The starting design is a 124-residue nanobody (VHH) modelled against the toxin co-regulated pilus biosynthesis protein Q C-terminal domain-containing protein of Idiomarina tyrosinivorans.

Target sequence: MVSPKFALHKGPLQPQIERLLTAEFNVDTVDWQASPHHQWPTEFTVEAVSWRQVLGKILSAYKLQAVFYANRSAVIRYREQ

Starting nanobody: EVQLVESGGGLVQPGGSLRLSCAASGRTSNTILMGWYRQAPGKGRELVAGIIRASGATGYADSVKGRFTISRDNAKNTLYLQMNSLRPEDTAVYYCAFIWLGSGPLPGLLYEYWGQGTLVTVSS

Modelled complex:
Amino acid sequence: MVSPKFALHKGPLQPQIERLLTAEFNVDTVDWQASPHHQWPTEFTVEAVSWRQVLGKILSAYKLQAVFYANRSAVIRYREQ
Amino acid sequence: EVQLVESGGGLVQPGGSLRLSCAASGRTSNTILMGWYRQAPGKGRELVAGIIRASGATGYADSVKGRFTISRDNAKNTLYLQMNSLRPEDTAVYYCAFIWLGSGPLPGLLYEYWGQGTLVTVSS
């Protein structure tokens, strides 16, 4: 079985995370409740044993979390301290 | 306010090994990515290996996978690159970089901190 891998590119974070959520998490709608200005700094491929882990490793850099709902929506927001 | 000092470069024969070190001083808590970049003559600077600070996730350029290992010692604020099975095409100046996420009213800002570079030459 091929391990999940997601290639990040230098540029805005939000569209890249939304693409990941749509492609691998069966999400139709993303409610982005964080800064729209976050940037990813470099070409970098994240690999993990699951897509949930791939997403978590990326979001952790910005102290973000994803919350999924039954209506195929996800909220991206800052983690509570 | 982060200072980075690289060490460990040098001349090595093909098939040899080197270990690069990057000692960081100053505040590192805002770092999102730590990495080694290289720049060969006539080429742009490329990421060789990186670590996402919060998660410890690592990533490698395809050309070095299986040969290079990035690691860190958080107690010493030091980033390492172990380079094994070196090839002539690995010849480059290697740079340590720490990328900070800015705080304050403009939360999208990134600050890049770079070391001076350390030369690695792989030659017979």
């Amino acid at each position: 079985m091929v391990s999940p891998k997601f290639a990040l590119h230098k540029g805005p974070l939000q569209p890249q995370i939304e693409r990941l959520l749509t492609a691998e998490f069966n999400v139709d709608t993303v409610d982005w409740q964080a800064s729209p200005h976050h940037q990813w700094p470099t070409e970098f491929t994240v690999e993990a044993v699951s897509w949930r882990q791939v997403l978590g490793k990326i979001l952790s850099a910005y102290k973000l979390q994803a919350v999924f709902y039954a209506n195929r929506s996800a909220v991206i927001r800052y983690r509570e301290q | 306010e982060v200072q980075l000092v690289e060490s460990g470069g040098g001349l090595v024969q093909p098939g040899g090994s080197l270990r690069l070190s990057c000692a960081a001083s100053g505040r590192t808590s805002n770092t999102i990515l730590m990495g080694w970049y290289r720049q060969a003559p006539g080429k742009g600077r490329e990421l060789v290996a990186g670590i996402i600070r919060a998660s410890g996730a690592t990533g490698y350029a395809d050309s070095v996978k299986g040969r290079f290992t990035i690691s860190r010692d958080n107690a010493k604020n030091t980033l390492y690159l172990q380079m094994n099975s070196l090839r002539p095409e690995d010849t480059a100046v290697y740079y340590c970089a720490f990328i900070w996420l800015g705080s304050g009213p403009l939360p999208g800002l990134l600050y890049e901190y770079w070391g001076q570079g350390t030369l690695v030459t792989v030659s017979s």

All structures and shifts in binding described here are computed, and none has been checked by experiment. Residues are numbered sequentially along each chain, not by an antibody scheme.

The nanobody sits over a largely hydrophobic patch. Its Ile32 and Leu33 in CDR1, with Ile99 and Leu110 in CDR3, gather around target Pro41, while Ile52 in CDR2 rests against target Trp40, Phe44 and Ala61. Framework Tyr37 hydrogen-bonds to target Thr42, and framework Lys65 lies near the similarly charged target Lys5.

Problem: Binder Ser55 in CDR2 rests against target Lys57. In CDR3, Leu101 meets target His38 and Tyr62, and Gly108 grazes target His37, His38 and Gln39. Is S55D/L101F/G108T a stronger binder than the start?

Solution: No, it is predicted to be far weaker, and the start remains the current lead. The variant cannot be placed reliably, so contacts do not reveal which change is responsible.

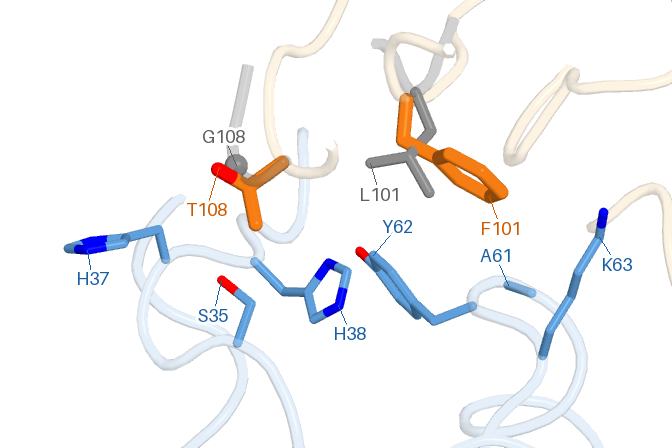
L101F and G108T near target His37, His38 and Tyr62, with old side chains in gray, new ones in orange and target residues in blue. Only one of the repeated predictions is pictured each time, with dashes for its possible hydrogen bonds; the description keeps to bonds found in a majority of the models.

Problem: Binder Ile32 touches target Pro41, Ala61 and Tyr62, Gly50 in CDR2 skims target Phe44, and Leu101 meets target His38 and Tyr62. Does I32V/G50D/L101F improve on the current lead?

Solution: No, predicted binding declines sharply, with no dependable pose. Valine may fill the hydrophobic patch less well, and aspartate may bury a charge beside an aromatic ring. L101F is shared with the previous variant but is not tested alone.

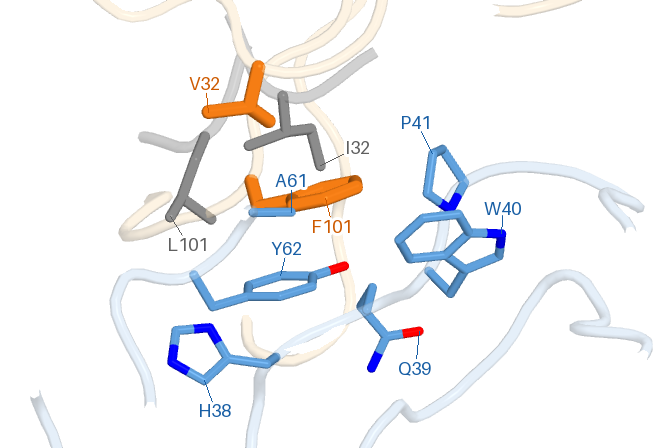
L101F and I32V, overlaid on the earlier pose, near target His38, Pro41, Ala61 and Tyr62.

Problem: In CDR2, Gly50 lightly touches target Phe44, and Gly59 brushes target Phe44 and Thr45. Should G50F/G59Y be expected to leave binding intact or change it?

Solution: It is expected to change it greatly for the worse, and the placement becomes uncertain. There may be too little room for aromatic rings between these positions and the target strand.

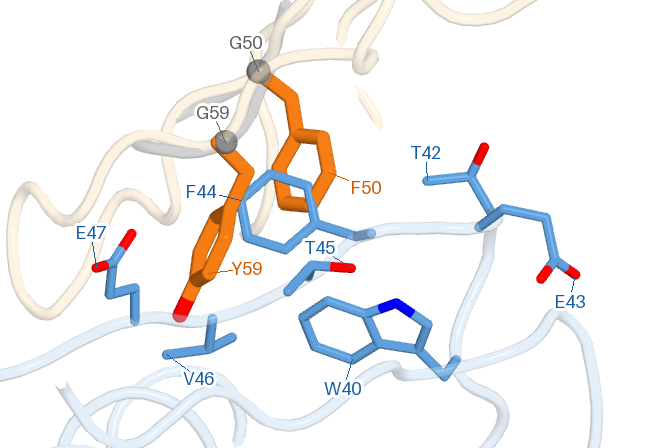
G50F and G59Y, overlaid on the earlier pose, near target Trp40, Phe44 and Thr45.

Problem: In CDR3, Gly102 has no lasting target contact, and Pro107 grazes target Ser35 and His38. Is G102L/P107G predicted to strengthen or weaken binding?

Solution: It is predicted to strengthen it, and the variant becomes the current lead. Neither new residue holds a target contact, so the gain has no direct explanation. Removing the rigid proline may let the loop settle better.

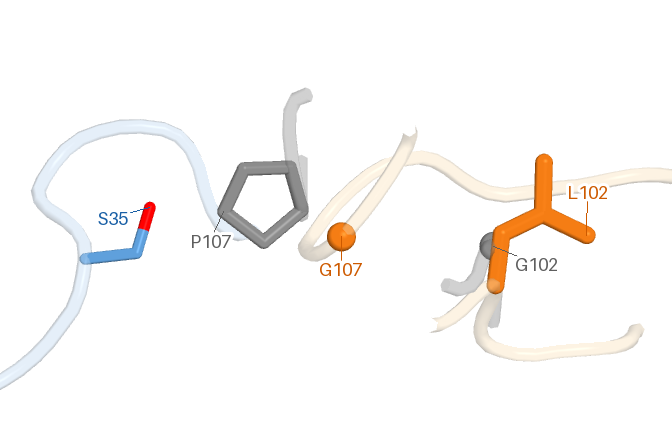
P107G and G102L with target Ser35.

Problem: Binder Ser55 lies against target Lys57, Gly59 skims target Phe44 and Thr45, and Leu110 covers target Gln39 and Pro41. What is the likely effect of S55G/G59N/L110Q?

Solution: Likely a large loss in binding, with no trustworthy pose. Polar glutamine may cover the proline ring less well than leucine, though the other changes could also contribute.

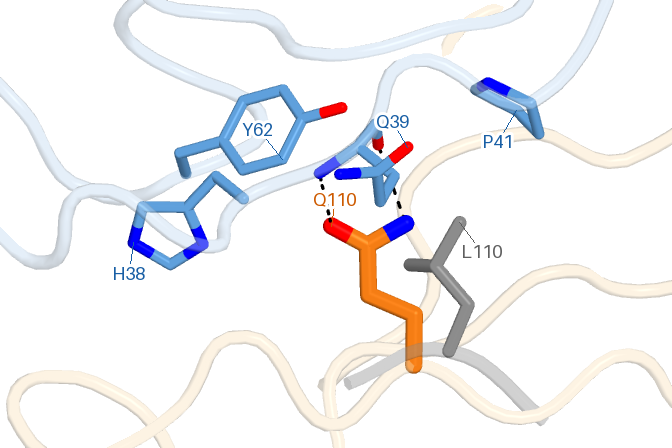
L110Q near target His38, Gln39, Pro41 and Tyr62.

Problem: Binder Gly59 just reaches target Phe44 and Thr45, and Ile99 leans on target Pro41. What happens to binding with G59I/I99R?

Solution: Predicted binding decreases steeply, and no reliable arrangement emerges. Arginine may bring an unwelcome charge into the hydrophobic cluster, and isoleucine may crowd the target strand.

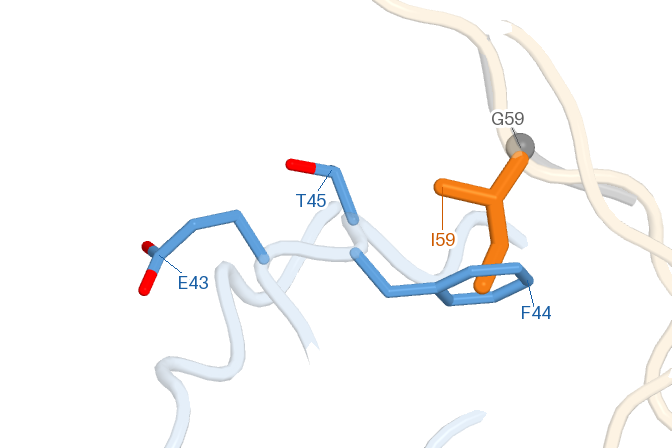
G59I, overlaid on the earlier pose, beside target Glu43, Phe44 and Thr45.

Problem: Trp100, Leu106 and Leu109 in CDR3 all lack persistent target contacts. Is W100D/L106Y/L109S a stronger binder?

Solution: Yes, it is predicted to be stronger, and all three changes are carried forward. Tyr106 hydrogen-bonds through its backbone to target Ser35. Because that bond does not use the tyrosine hydroxyl, the benefit may come from loop positioning, which any of the changes could influence.

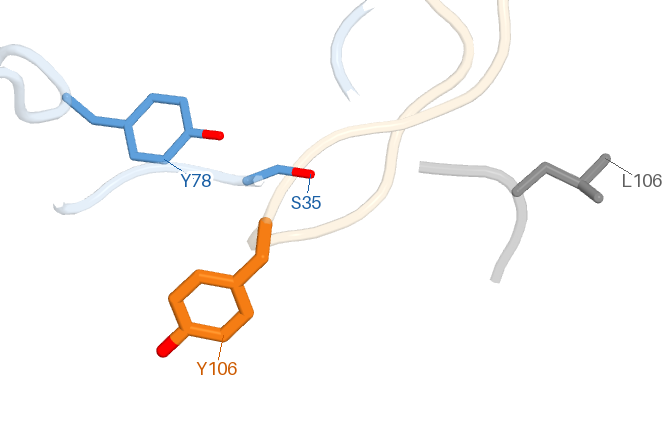
L106Y near target Ser35 and Tyr78, with the old binder overlaid on the new pose.

Problem: Neither Pro105 nor Ser109 in CDR3 keeps in touch with the target. Does P105G/S109G improve binding over the current lead?

Solution: Yes, computed binding improves, and this variant takes the lead. The Gly105 backbone hydrogen-bonds to target His38, binder Tyr106 settles against target Tyr78, and binder Ile32 regains contact with target Pro41. Glycine allows backbone angles that proline forbids, which may help CDR3 follow the target loop.

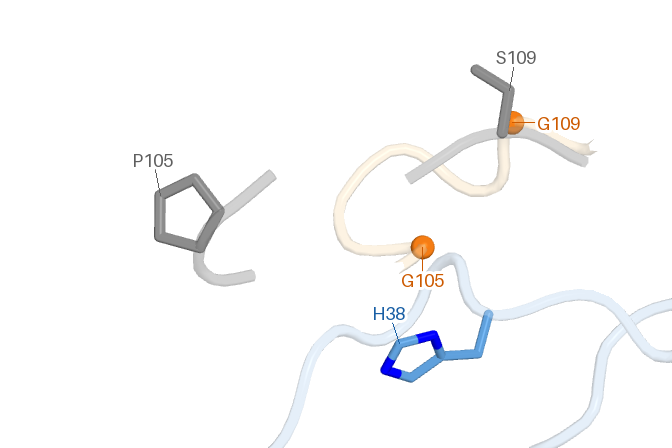
P105G and S109G with target His38, the old binder overlaid on the new pose.

Problem: Binder Gly105 bonds through its backbone to target His38. Tyr106 does likewise to target Ser35, while resting against that serine and target Tyr78. Should G105P/Y106N leave binding intact or change it?

Solution: The predicted change is for the worse. Asn106 keeps the backbone bond but loses the packing, and Pro105 loses touch with the target. These losses plausibly outweigh a regained contact between binder Leu33 and target Pro41.

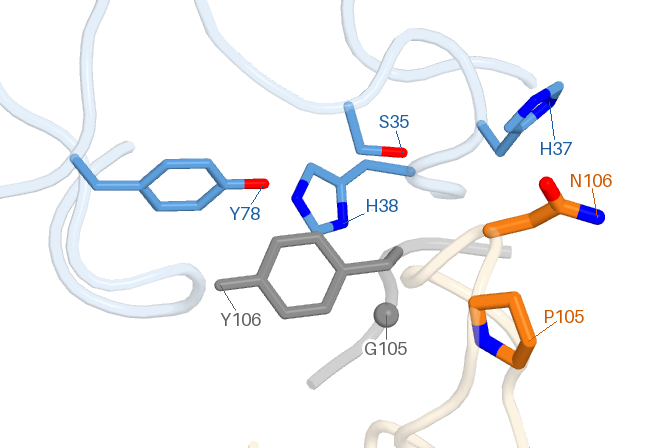
Y106N and G105P near target Ser35, His37, His38 and Tyr78.

Problem: Binder Ile99 and Leu110 both touch target Pro41, Leu110 also meets target Gln39, and Gly108 brushes target His37 and Gln39. Is I99K/G108H/L110H predicted to strengthen or weaken binding?

Solution: It is predicted to weaken it severely, leaving the pose unresolved. As with the earlier arginine and glutamine, charged or polar replacements at 99 and 110 probably suit the nonpolar proline ring poorly.

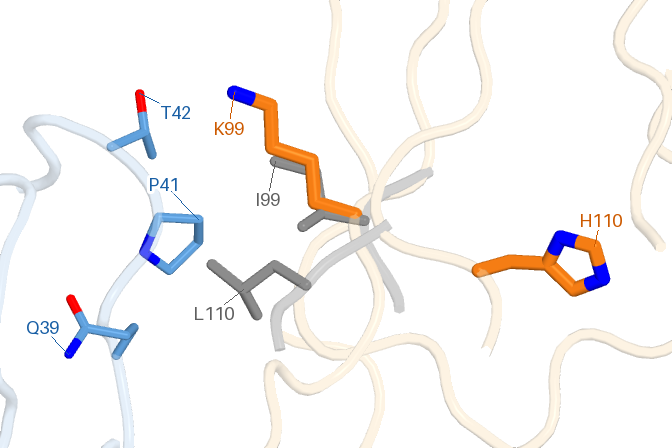
L110H and I99K, overlaid on the earlier pose, near target Gln39, Pro41 and Thr42.

Problem: Binder Gly105 has its backbone bond to target His38, and Gly107 skims target Ser35 and His37. What is the likely effect of G105S/G107P?

Solution: Likely a loss in binding. Pro107 still only skims the same residues, Ser105 loses the bond, and binder Tyr106 lets go of target Ser35 and Tyr78. A stiffer loop may be displacing the tyrosine. Added contacts from binder Leu33 and Leu101 do not make up the difference.

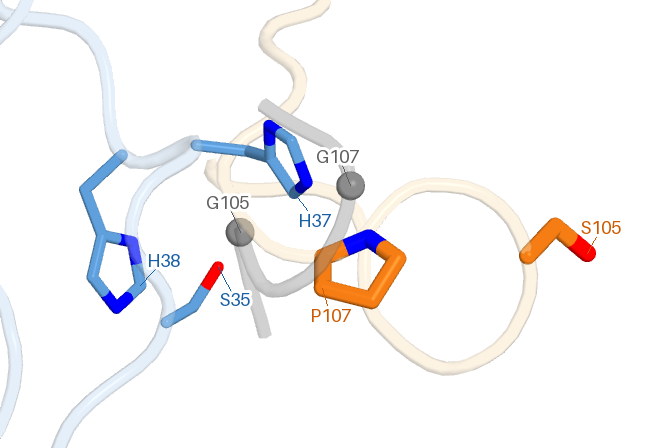
G107P and G105S near target Ser35, His37 and His38.

Problem: Binder Ile52 nestles among target Trp40, Phe44 and Ala61, while Tyr106 engages target Ser35 and Tyr78. What happens to binding if I52G/Y106D is introduced?

Solution: Computed binding drops a long way, with no credible placement. Removing the isoleucine side chain probably leaves a hydrophobic gap, and aspartate cannot supply the tyrosine's broad ring surface.

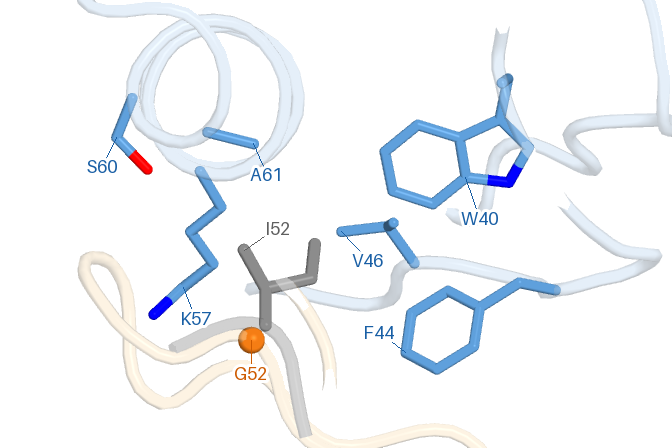
I52G, overlaid on the earlier pose, near target Trp40, Phe44 and Ala61.

Problem: Binder Ser55 touches target Lys57 and hydrogen-bonds to its backbone, Leu101 rests on target Tyr62, and Gly105 bonds to target His38. Is S55H/L101M/G105N a stronger binder?

Solution: No, it is predicted to be much weaker. His55 stays against target Lys57 but bonds to target Ser60 instead, and Met101 reaches target His38 and Tyr62. Asn105 has no stable contact, and binder Tyr106 loses its packing. A disturbed CDR3 may be the larger influence, since the loss comes even though binder Lys65 is no longer close to target Lys5.

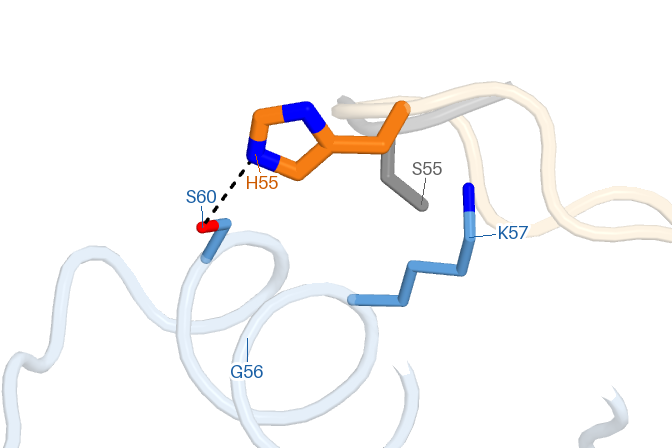
S55H beside target Gly56, Lys57 and Ser60.

Problem: Thr58 in CDR2 grazes target Phe44 and Thr45, and Gly108 in CDR3 grazes target His37 and Gln39. Does T58I/G108H improve on the current lead?

Solution: No, modelled binding declines. Ile58 remains marginal, while His108 presses against target His38. Binder Gly105 and Tyr106 lose their backbone bonds, and the tyrosine leaves target Tyr78, suggesting that bulk at 108 pushes its neighbours out of position.

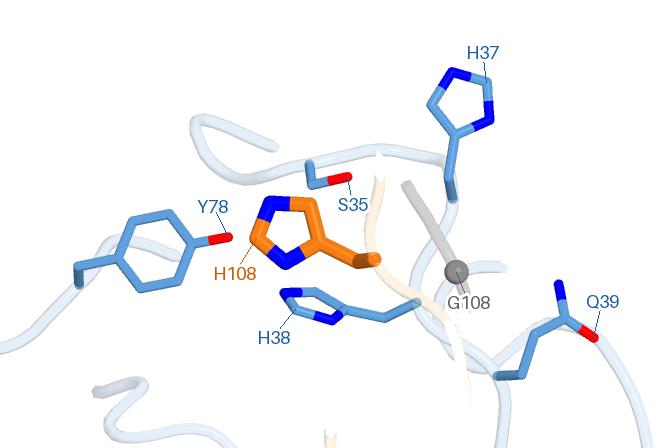
G108H near target Ser35, His37, His38, Gln39 and Tyr78.

Problem: Binder Tyr106 bonds to target Ser35 and lies against target Tyr78, while Gly107 lightly touches target Ser35 and His37. Should Y106N/G107P leave binding intact or change it?

Solution: It is expected to change it for the worse. Asn106 holds no contact, Pro107 only brushes target Ser35, and binder Gly105 loses its bond to target His38. Proline at 107 may again be distorting the loop, although its effect cannot be separated from losing the tyrosine.

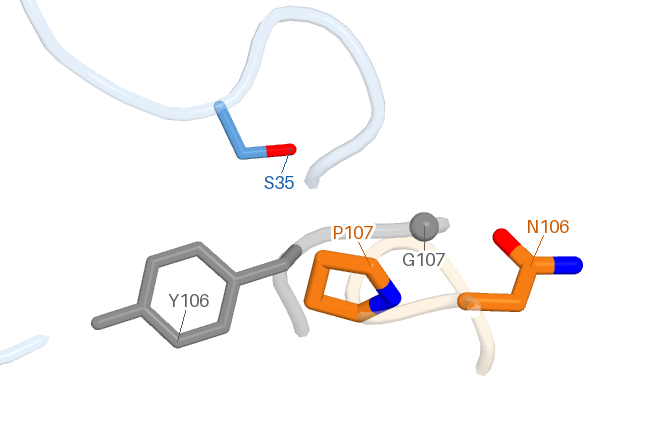
Y106N and G107P with target Ser35, the old binder overlaid on the new pose.

Problem: Ala54 in CDR2 rests against Ser60 on the target helix, and binder Gly107 skims target Ser35 and His37. Is A54T/G107Q predicted to strengthen or weaken binding?

Solution: It is predicted to strengthen it, and both changes join the current lead. Thr54 fits against target Ser60 and Ala61, hydrogen-bonding to their backbones and to the serine side chain. Gln107 merely grazes target His37, and binder Ile32 loses contact with target Tyr62. Threonine's added hydroxyl and methyl are the likelier source of the gain, though neither change is tested alone.

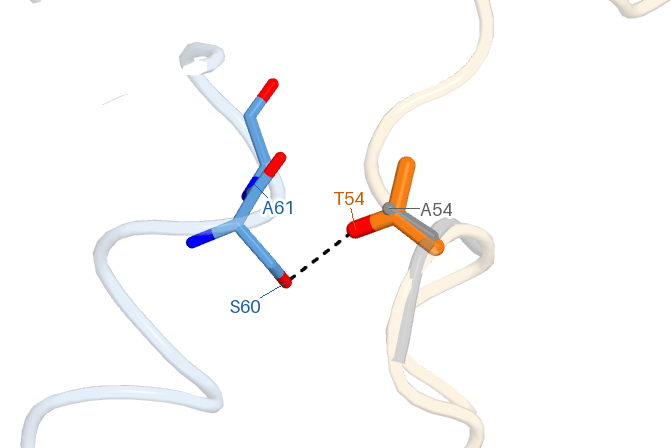
A54T beside target Ser60 and Ala61.

Problem: Binder Ser55 touches target Lys57 and bonds to its backbone, and Gly105 bonds to target His38. What is the likely effect of S55Q/G105S?

Solution: Likely a large loss in binding. Gln55 touches and bonds to target Lys57 and Ser60, and binder Gly108 gains a backbone bond to target Gln39. However, binder Thr54 loses its hydrogen bonds, and Ser105 gives up target His38 for a faint touch on Tyr78. The longer glutamine may make its contacts at its neighbour's expense.

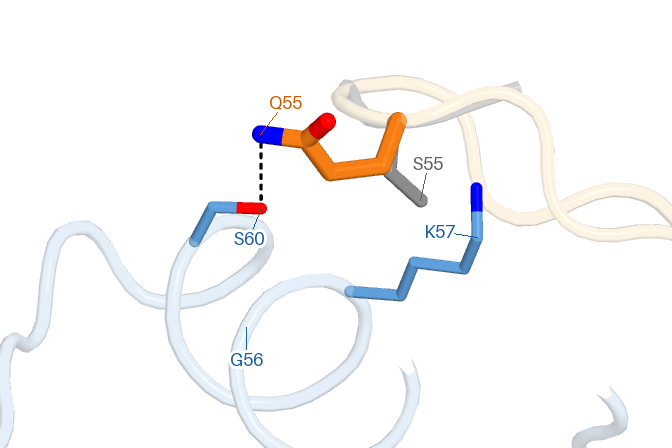
S55Q beside target Gly56, Lys57 and Ser60.

Problem: Binder Ala57 in CDR2 lies against target Lys57, and Gly104 in CDR3 just reaches target His38. What happens to binding with A57S/G104A?

Solution: Predicted binding decreases. Ser57 keeps the lysine contact, but Ala104 has no lasting partner. Binder Thr54 and Ser55 lose their bonds to the backbones of target Ser60 and Lys57 respectively, and Gly105 loses its bond to target His38. Even small additions may shift these loops.

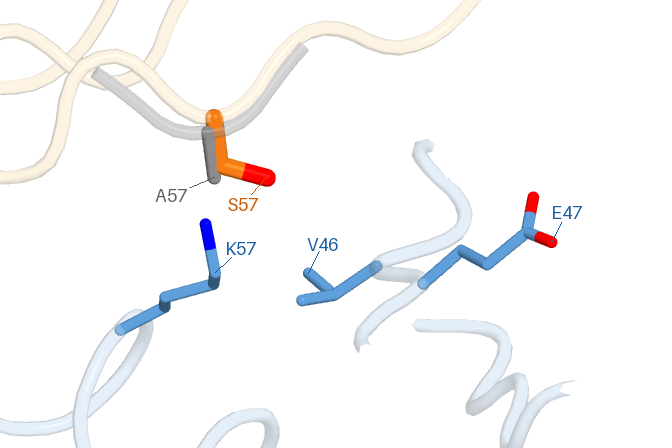
A57S near target Val46, Glu47 and Lys57.

The best design overall is the lead reached with A54T/G107Q. It differs from the start by A54T/W100D/G102L/P105G/L106Y/P107Q/L109G, is predicted to bind far better, and has a confidently modelled interface.

Final nanobody: EVQLVESGGGLVQPGGSLRLSCAASGRTSNTILMGWYRQAPGKGRELVAGIIRTSGATGYADSVKGRFTISRDNAKNTLYLQMNSLRPEDTAVYYCAFIDLLSGGYQGGLYEYWGQGTLVTVSS

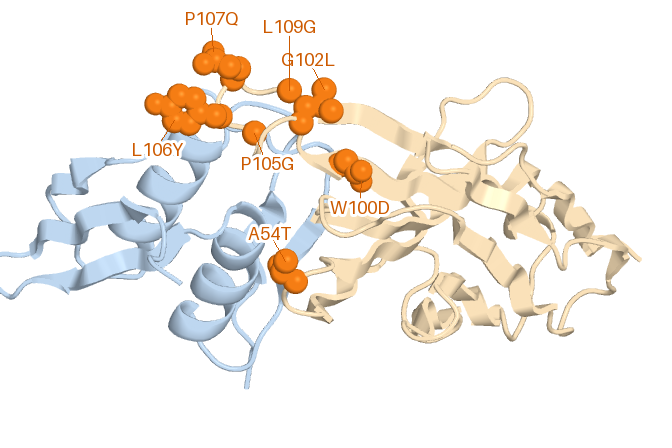
The whole final complex, with the target in pale blue, the binder in pale orange and side chains that differ from the start as orange spheres.

For this target, the predictions favor a hydrophobic centre. In the final design, binder Ile32, Ile99 and Leu110 surround target Pro41, while binder Leu33, Leu47 and Ile52 cover target Phe44. Ile52 also reaches target Trp40, and Leu101 meets target Tyr62.

Around that centre, they favor well-placed hydrogen bonds: binder Tyr37 to target Thr42, and the small hydroxyl-bearing Thr54 and Ser55 to the target helix at Lys57, Ser60 and Ala61. In CDR3, they favor glycine at 105 and tyrosine at 106, whose backbones bond to target His38 and Ser35, with glycine retained at 104 and 108.

Because the changes came in groups, lessons about single positions remain inferences. On the binder, the predictions argue against charged or polar residues at 99 and 110, stripping the side chain from 52, enlarging Gly50 or Gly59, replacing Ser55, and putting proline at 105 or 107. They also disfavor new contacts gained at the cost of the hydrogen bonds that neighbouring residues already make.